# Substitutions in a minibinder against a Mobiluncus phosphoglycerate mutase family protein

The target is a phosphoglycerate mutase family protein from Mobiluncus, possibly a single domain of it.

Target sequence: MPKTLVMWRHGQTDYNKLQRIQGQIDIPLNETGIAQAREAAAGLARFPFTRVVSSPLGRAFDTAHALADRLGLSVEIDERLMERSFGDWEGLNATEIKAGWPDDFTSWRDFGDPDPEATKVELRHEVGLRVSQAYRDWADKIADGETILFVSHGSATSQGIVSLLGHDPAQWYGLHGLDNCHWAVIQSEHREPYWRIDSYNVGVSDTAVRA

Starting binder, 63 residues: SAEVLRLREQVFDLVYQHISVVSPELRREFLRIARKWRQGKMSAEEAIRKLREIIAEIRELAQ

Structure prediction before any mutation:
């Protein structure tokens, strides 16, 4: 029986709406985000979760509780699941970033990383390493056939999965970030790279009513 | 300097065309050069020389 990892991105915040960089600033869910978490939790409740592990950032933690409370599970914290740090760019919009760091902005938009010395933005390689290590460590704590939920963020999750699958997120760009309250399902595998994507960027709209 | 800005754009275009062979470290070196020139910590002449070296290196990697 494979181990099943489900990676769930937090609901919407006002910074998502305003297109401002959040990173590790503790911006809370907005009303839409709370509703998204409630709706997604109903869909996710079909998985036989035995553990819920969350980023400590409030938006992820509150999203996690929308499901964990329903299932009677506690939410465990792992700081390695925090969003990519955006350093000096946190709180800024694209216009402000371009004004202060025009070359780094272009490098980030086109290739994923600005210069960390100039911007304090965490490298994609480093995000991938810390997040994938969290996935591996928690997977080692569960039995074959068990299912664990990770509640985290867009960049952290996509870059963590890329790294888990044996690619460097600084060089391999094949996964886009999850949408708010969407999830991915990853299963253990006996062949290299020992993990496989079962599904990616699944949301409530994928399962039911179309407008 | 118009020439520095032109070479900067050329580096971005070459990195875009050859992303699979241009290391993150080489991209970061480029950003340091552009930043030092913009901050007045590197002359236009030195920036031009260093950017041309990066262009040559990318072209070699792309062969």
């Amino acid at each position: 029986m494979p181990k099943t990892l489900v990676m769930w991105r937090h609901g919407q915040t006002d910074y998502n709406k305003l297109q401002r960089i959040q990173g590790q600033i503790d911006i809370p869910l907005n009303e839409t985000g709370i509703a998204q978490a409630r709706e997604a939790a109903a869909g996710l409740a079909r998985f036989p979760f035995t553990r819920v592990v969350s980023s400590p950032l409030g938006r992820a933690f509150d999203t996690a509780h929308a499901l964990a409370d329903r299932l009677g599970l506690s939410v465990e914290i792992d700081e390695r699941l925090m969003e990519r740090s955006f350093g000096d760019w946190e709180g800024l919009n694209a216009t402000e970033i371009k004004a202060g760091w025009p070359d780094d902005f272009t490098s980030w938009r086109d290739f994923g990383d600005p210069d960390p010395e100039a911007t304090k933005v965490e490298l994609r390689h480093e995000v991938g390493l810390r997040v994938s290590q969290a996935y591996r460590d928690w997977a080692d704590k569960i039995a074959d056939g068990e299912t664990i939920l990770f509640v985290s963020h867009g960049s952290a999750t996509s870059q963590g999965i890329v790294s888990l699958l044996g690619h460097d997120p600084a060089q391999w760009y094949g996964l886009h970030g999850l949408d708010n309250c969407h999830w991915a399902v990853i299963q253990s595998e006996h062949r290299e790279p020992y993990w496989r994507i079962d599904s990616y960027n699944v949301g409530v709209s994928d399962t039911a009513v179309r407008a | 300097s118009a020439e520095v800005l032109r070479l900067r754009e050329q580096v971005f275009d070459l990195v875009y065309q050859h992303i699979s062979v241009v290391s993150p470290e080489l991209r970061r070196e480029f950003l340091r050069i552009a930043r030092k020139w913009r901050q007045g910590k590197m002359s236009a002449e030195e920036a031009i020389r260093k950017l041309r070296e990066i262009i040559a290196e990318i072209r070699e990697l792309a062969q």

The site combines the target's acidic Asp103, Asp104 and Asp115 with nonpolar surfaces on Pro102, Phe111 and Pro116. The binder meets it with two helices. All structures and binding outcomes here are in silico predictions from a model, not measurements. Each design alters the baseline, meaning the best binder so far.

## 1. p.Arg38Glu

Binder Arg38, in helix 2, rests against target Pro102 and forms a salt bridge with Asp103. With glutamate here, predicted binding is reduced, and the baseline stands. The variant cannot be placed reliably, but a negative charge would probably repel Asp103.

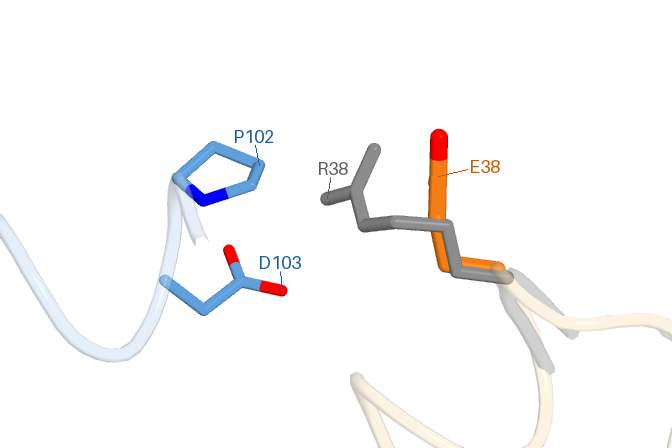
p.Arg38Glu overlaid on the baseline pose, with the old side chain in gray, the new one in orange, and target Pro102 and Asp103 in blue. The close-ups each come from a single predicted structure, whose polar contacts are dashed; a bond that most other predictions lack is treated as absent in the text.

## 2. p.Arg35Asn

One turn earlier in helix 2, binder Arg35 pairs with target Asp115 and touches Ala118. The asparagine design underperforms in silico, so Arg35 stays. Its binding geometry is uncertain; a short, neutral amide presumably cannot replace the salt bridge.

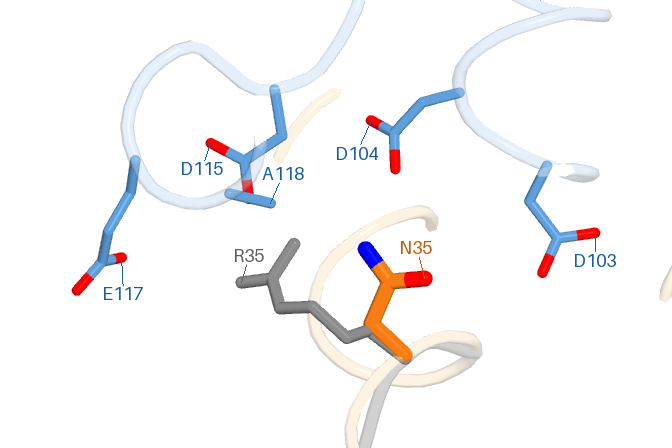
p.Arg35Asn overlaid on the baseline pose, near target Asp104, Asp115 and Ala118.

## 3. p.Arg38Met

Methionine replaces binder Arg38, the partner of target Pro102 and Asp103. The substitution is predicted to be harmful and is dropped. No dependable structure emerges. Methionine is long and flexible but uncharged, which suggests that nonpolar contact alone is insufficient here.

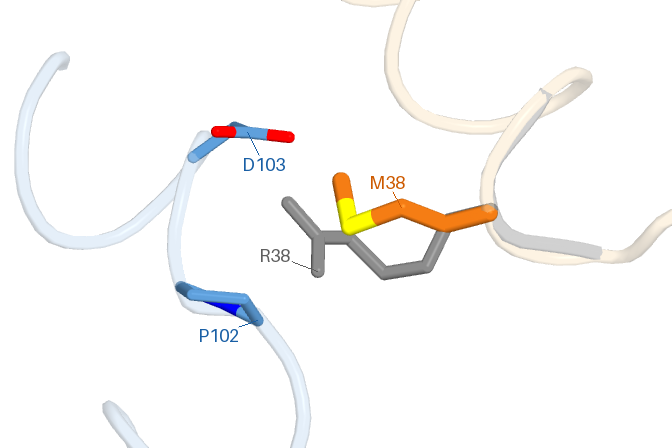
p.Arg38Met superimposed on the baseline, with target Pro102 and Asp103.

## 4. p.Arg38Val

This design puts valine where binder Arg38 meets target Pro102 and Asp103. Predicted affinity falls, and arginine is retained. The new contacts are unresolved. Valine is short and less suited to helices, but the missing positive charge is the simplest explanation shared with glutamate and methionine.

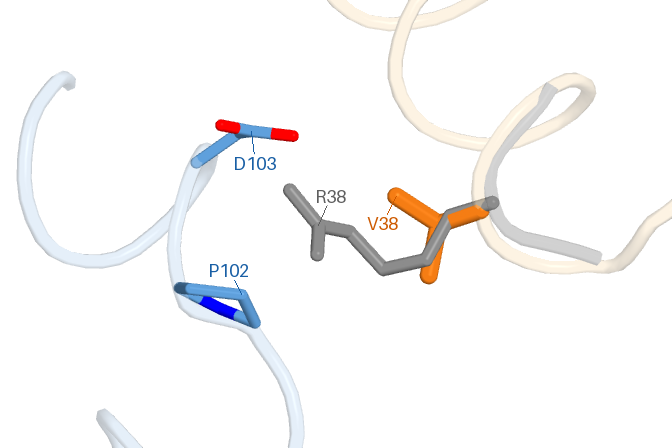
p.Arg38Val set onto the baseline pose beside target Pro102 and Asp103.

## 5. p.Val15Ile

Binder Val15, in helix 1, lies against target Phe111, as do the binder's Phe12, Tyr16 and Ile19. With isoleucine, predicted binding is greatly improved, and this design becomes the baseline. Ile15 touches the same residue, so no new partner explains the gain. Its extra carbon may fill the space around the aromatic ring more snugly.

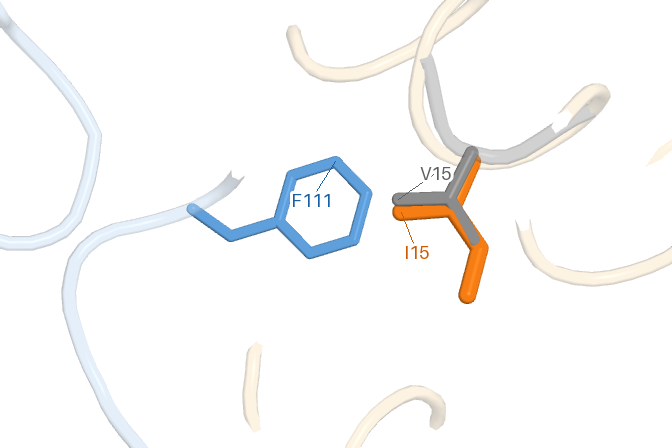
p.Val15Ile beside target Phe111.

## 6. p.Arg8Glu

In helix 1, binder Arg8 lies along target Asp103 and makes a salt bridge with it. Predicted affinity falls sharply with glutamate, and the baseline keeps Arg8. The model settles on no trustworthy arrangement. Reversing the charge likely turns attraction to Asp103 into repulsion.

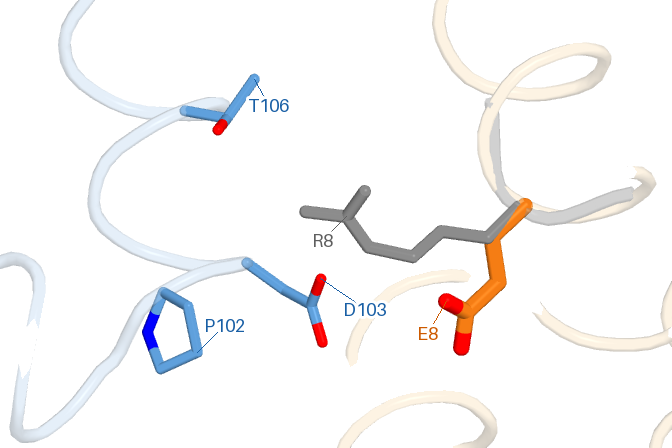
p.Arg8Glu overlaid on the baseline pose, with target Pro102, Asp103 and Thr106.

## 7. p.Arg27Phe

Binder Arg27, in helix 2, contacts target Phe111 in the current baseline. The phenylalanine design underperforms by a wide margin in silico and is set aside. Its placement is unreliable. Although aromatic rings can stack, a rigid ring may fit this space less well than a flexible, polar arginine.

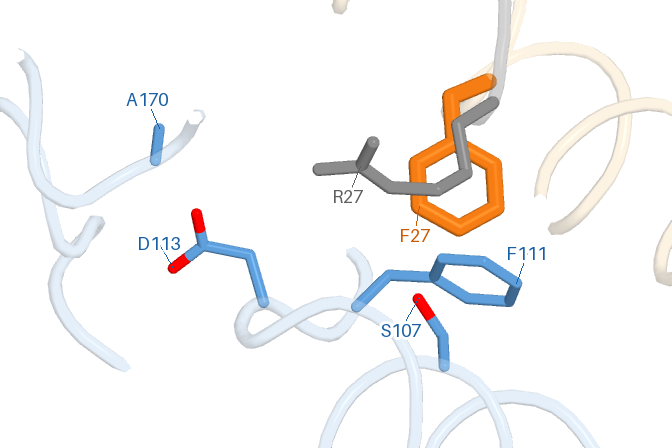
p.Arg27Phe with target Ser107, Phe111, Asp113 and Ala170.

## 8. p.Arg28Tyr

Binder Arg28, also in helix 2, touches Pro116 in a target loop. With tyrosine, predicted affinity rises substantially, and the new baseline carries Ile15 and Tyr28. The tyrosine lies against both Asp115 and Pro116. Elsewhere, binder Arg27 gains a hydrogen bond to target Ser107, and binder Leu31 reaches target Asp104. Aromatic faces often pair well with proline, and this one may seat the whole helix better.

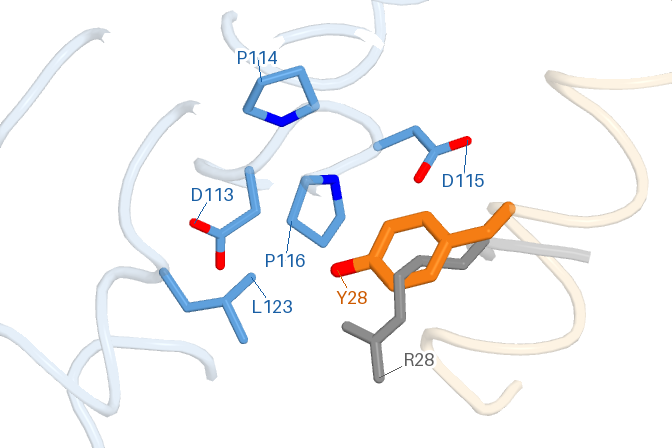
p.Arg28Tyr beside target Pro114, Asp115 and Pro116.

## 9. p.Arg27Leu

Binder Arg27 now hydrogen bonds to target Ser107 as well as touching Phe111. Leucine is predicted to be harmful and is not carried forward. It preserves the Phe111 contact, but its side chain cannot hydrogen bond to Ser107, which plausibly accounts for the cost.

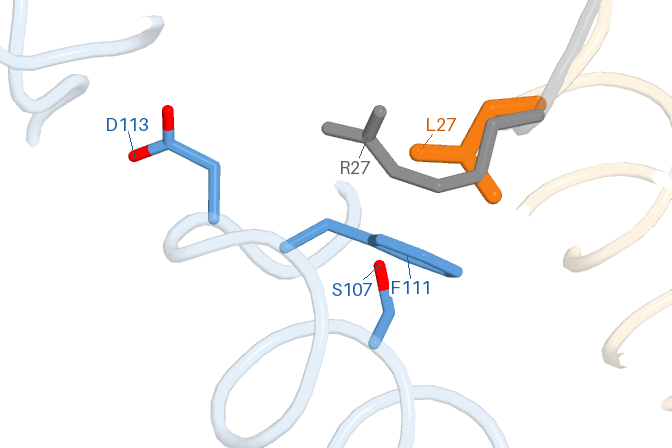
p.Arg27Leu with target Ser107, Phe111 and Asp113.

## 10. p.Leu31Ile

From the middle of helix 2, binder Leu31 contacts target Asp103, Asp104, Ser107 and Asp115. Predicted binding is reduced with isoleucine, so Leu31 remains. Ile31 touches only Asp103, and binder Arg38 loses its packing against that residue. The two side chains are isomers, so shape is the likely cause: branching nearer the backbone seems to cover less of the site.

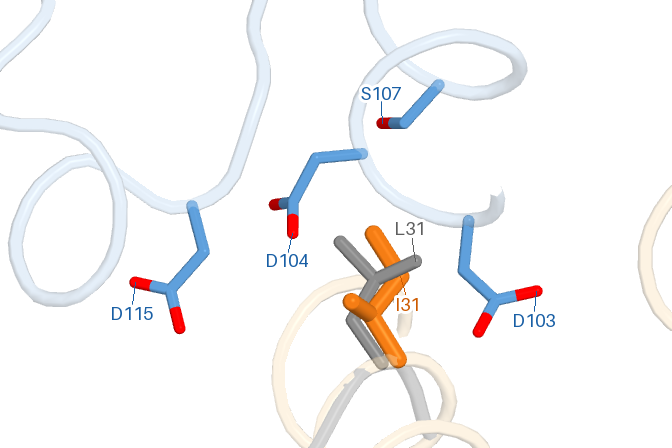
p.Leu31Ile among target Asp103, Asp104, Ser107 and Asp115.

## 11. p.Tyr28Asp

Aspartate replaces binder Tyr28, which covers target Asp115 and Pro116. Predicted affinity falls steeply, and tyrosine is kept. Asp28 still touches Asp115, bringing like charges together, but no longer meets Pro116. Binder Arg27 trades target Ser107 and Phe111 for Asp113, while binder Leu31 loses target Asp104. Repulsion and the missing ring probably combine to unsettle helix 2.

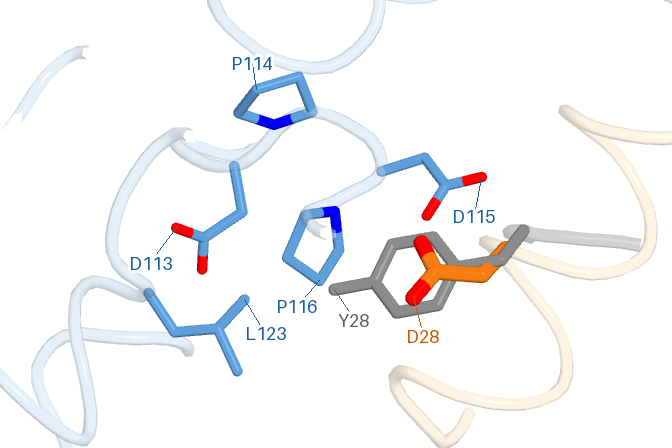
p.Tyr28Asp near target Asp113, Asp115 and Pro116.

## 12. p.Arg27Tyr

Tyrosine takes the place of binder Arg27, which links to target Ser107 and leans on Phe111. The substitution is predicted to be very harmful, leaving the baseline as it is. No credible complex is obtained. Together with phenylalanine, this suggests that rings suit the position poorly, even with a hydroxyl available for hydrogen bonding.

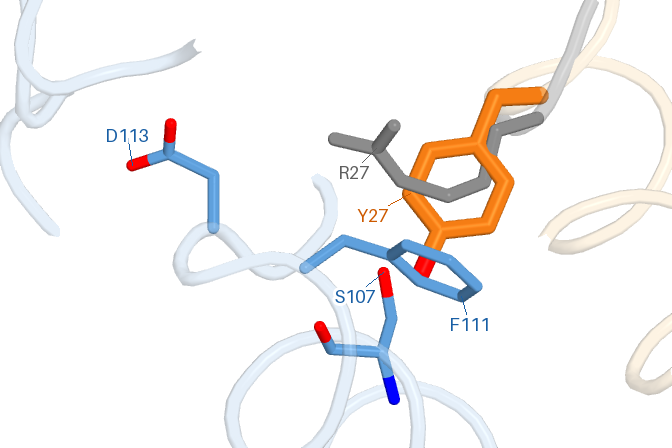
p.Arg27Tyr superimposed on the baseline, with target Ser107, Phe111 and Asp113.

## 13. p.Ala34Met

Binder Ala34, in helix 2, touches target Asp103. The methionine design outperforms the baseline in silico and replaces it, keeping Ile15 and Tyr28. Met34 also contacts Asp103, while binder Arg38 gives up its packing on that residue but retains the salt bridge. The longer side chain may bury more surface, though the contacts alone do not explain the gain.

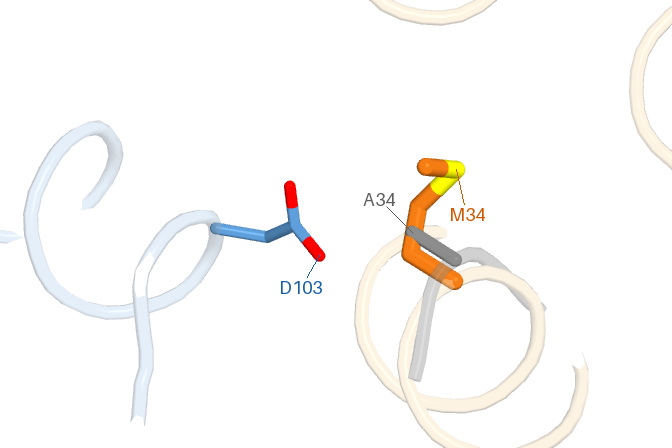
p.Ala34Met beside target Asp103.

## 14. p.Arg8Leu

Binder Arg8 now hydrogen bonds to target Thr106, besides its close contact and salt bridge with Asp103. With leucine, predicted binding is greatly reduced, so Arg8 stays. The variant's position on the target is uncertain. Since a neutral replacement is costly as well as an acidic one, arginine's own polar interactions probably matter.

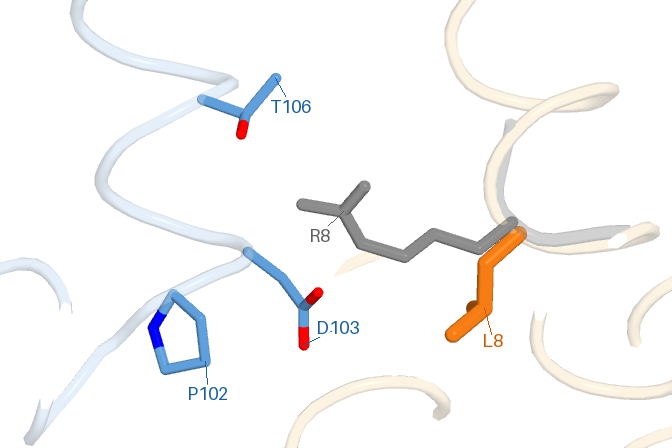
p.Arg8Leu set onto the baseline pose, with target Pro102, Asp103 and Thr106.

## 15. p.Arg38Tyr

Binder Arg38 still touches target Pro102 and pairs with Asp103. The tyrosine design strongly underperforms in silico and is not adopted. Tyr38 contacts both residues and hydrogen bonds to Asp103. Binder Arg27 gains a hydrogen bond to the target's Asp113 backbone, and binder Arg35 settles against target Asp115. However, binder Arg8 and Phe12 lose their links to target Thr106 and Ser107, respectively. A neutral hydrogen bond apparently cannot replace the salt bridge, in line with the other substitutions here.

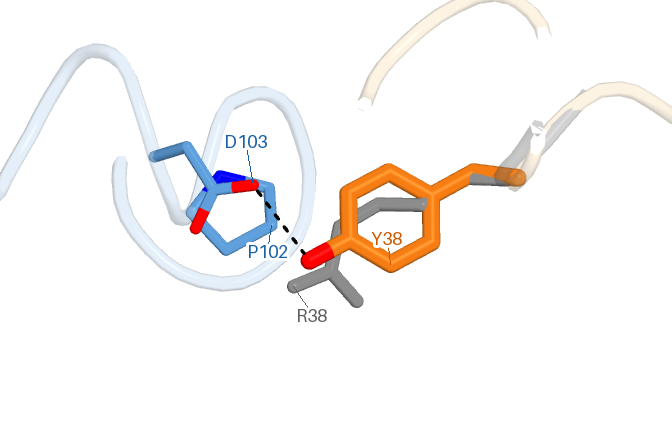
p.Arg38Tyr with target Pro102 and Asp103.

## The best design

Design 13 ranks highest. It combines p.Val15Ile, p.Arg28Tyr and p.Ala34Met, far outperforms the starting binder in silico, and has a confidently modelled interface.

Final sequence: SAEVLRLREQVFDLIYQHISVVSPELRYEFLRIMRKWRQGKMSAEEAIRKLREIIAEIRELAQ

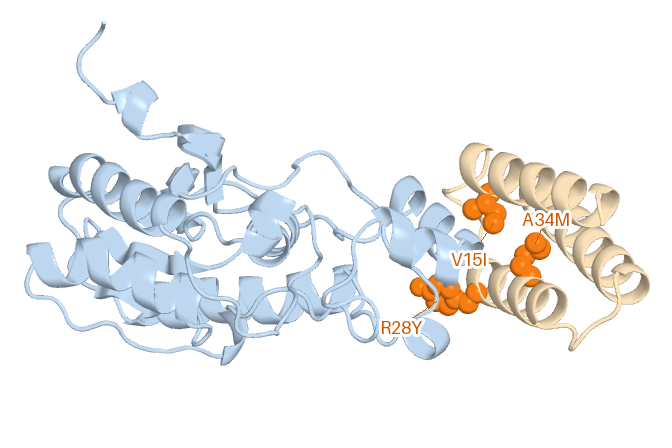
The whole final complex, with the target in pale blue, the binder in pale orange, and binder Ile15, Tyr28 and Met34 as orange spheres.

## What this target wants from a binder

The predictions favor long, positive side chains facing the target's aspartates. In the final model, binder Arg8 and Arg38 pair with target Asp103, and binder Arg35 bridges target Asp104 and Asp115. Binder Arg32, which is never varied, also pairs with Asp115.

Around target Phe111, they favor close hydrophobic packing, with isoleucine preferred to valine at binder position 15. The binder's Phe12, Tyr16 and Ile19 complete this cluster, though their contributions are untested. Binder position 27 appears to need a flexible hydrogen bond donor such as arginine, which reaches both Phe111 and Ser107 on the target.

Further along binder helix 2, the predictions favor tyrosine at 28 against the target's Pro114 to Pro116 loop, leucine at 31, and methionine over alanine at 34. They disfavor acidic residues at binder positions 8, 28 and 38, loss of positive charge at 8, 35 and 38, leucine or an aromatic ring at 27, and isoleucine's branching at 31.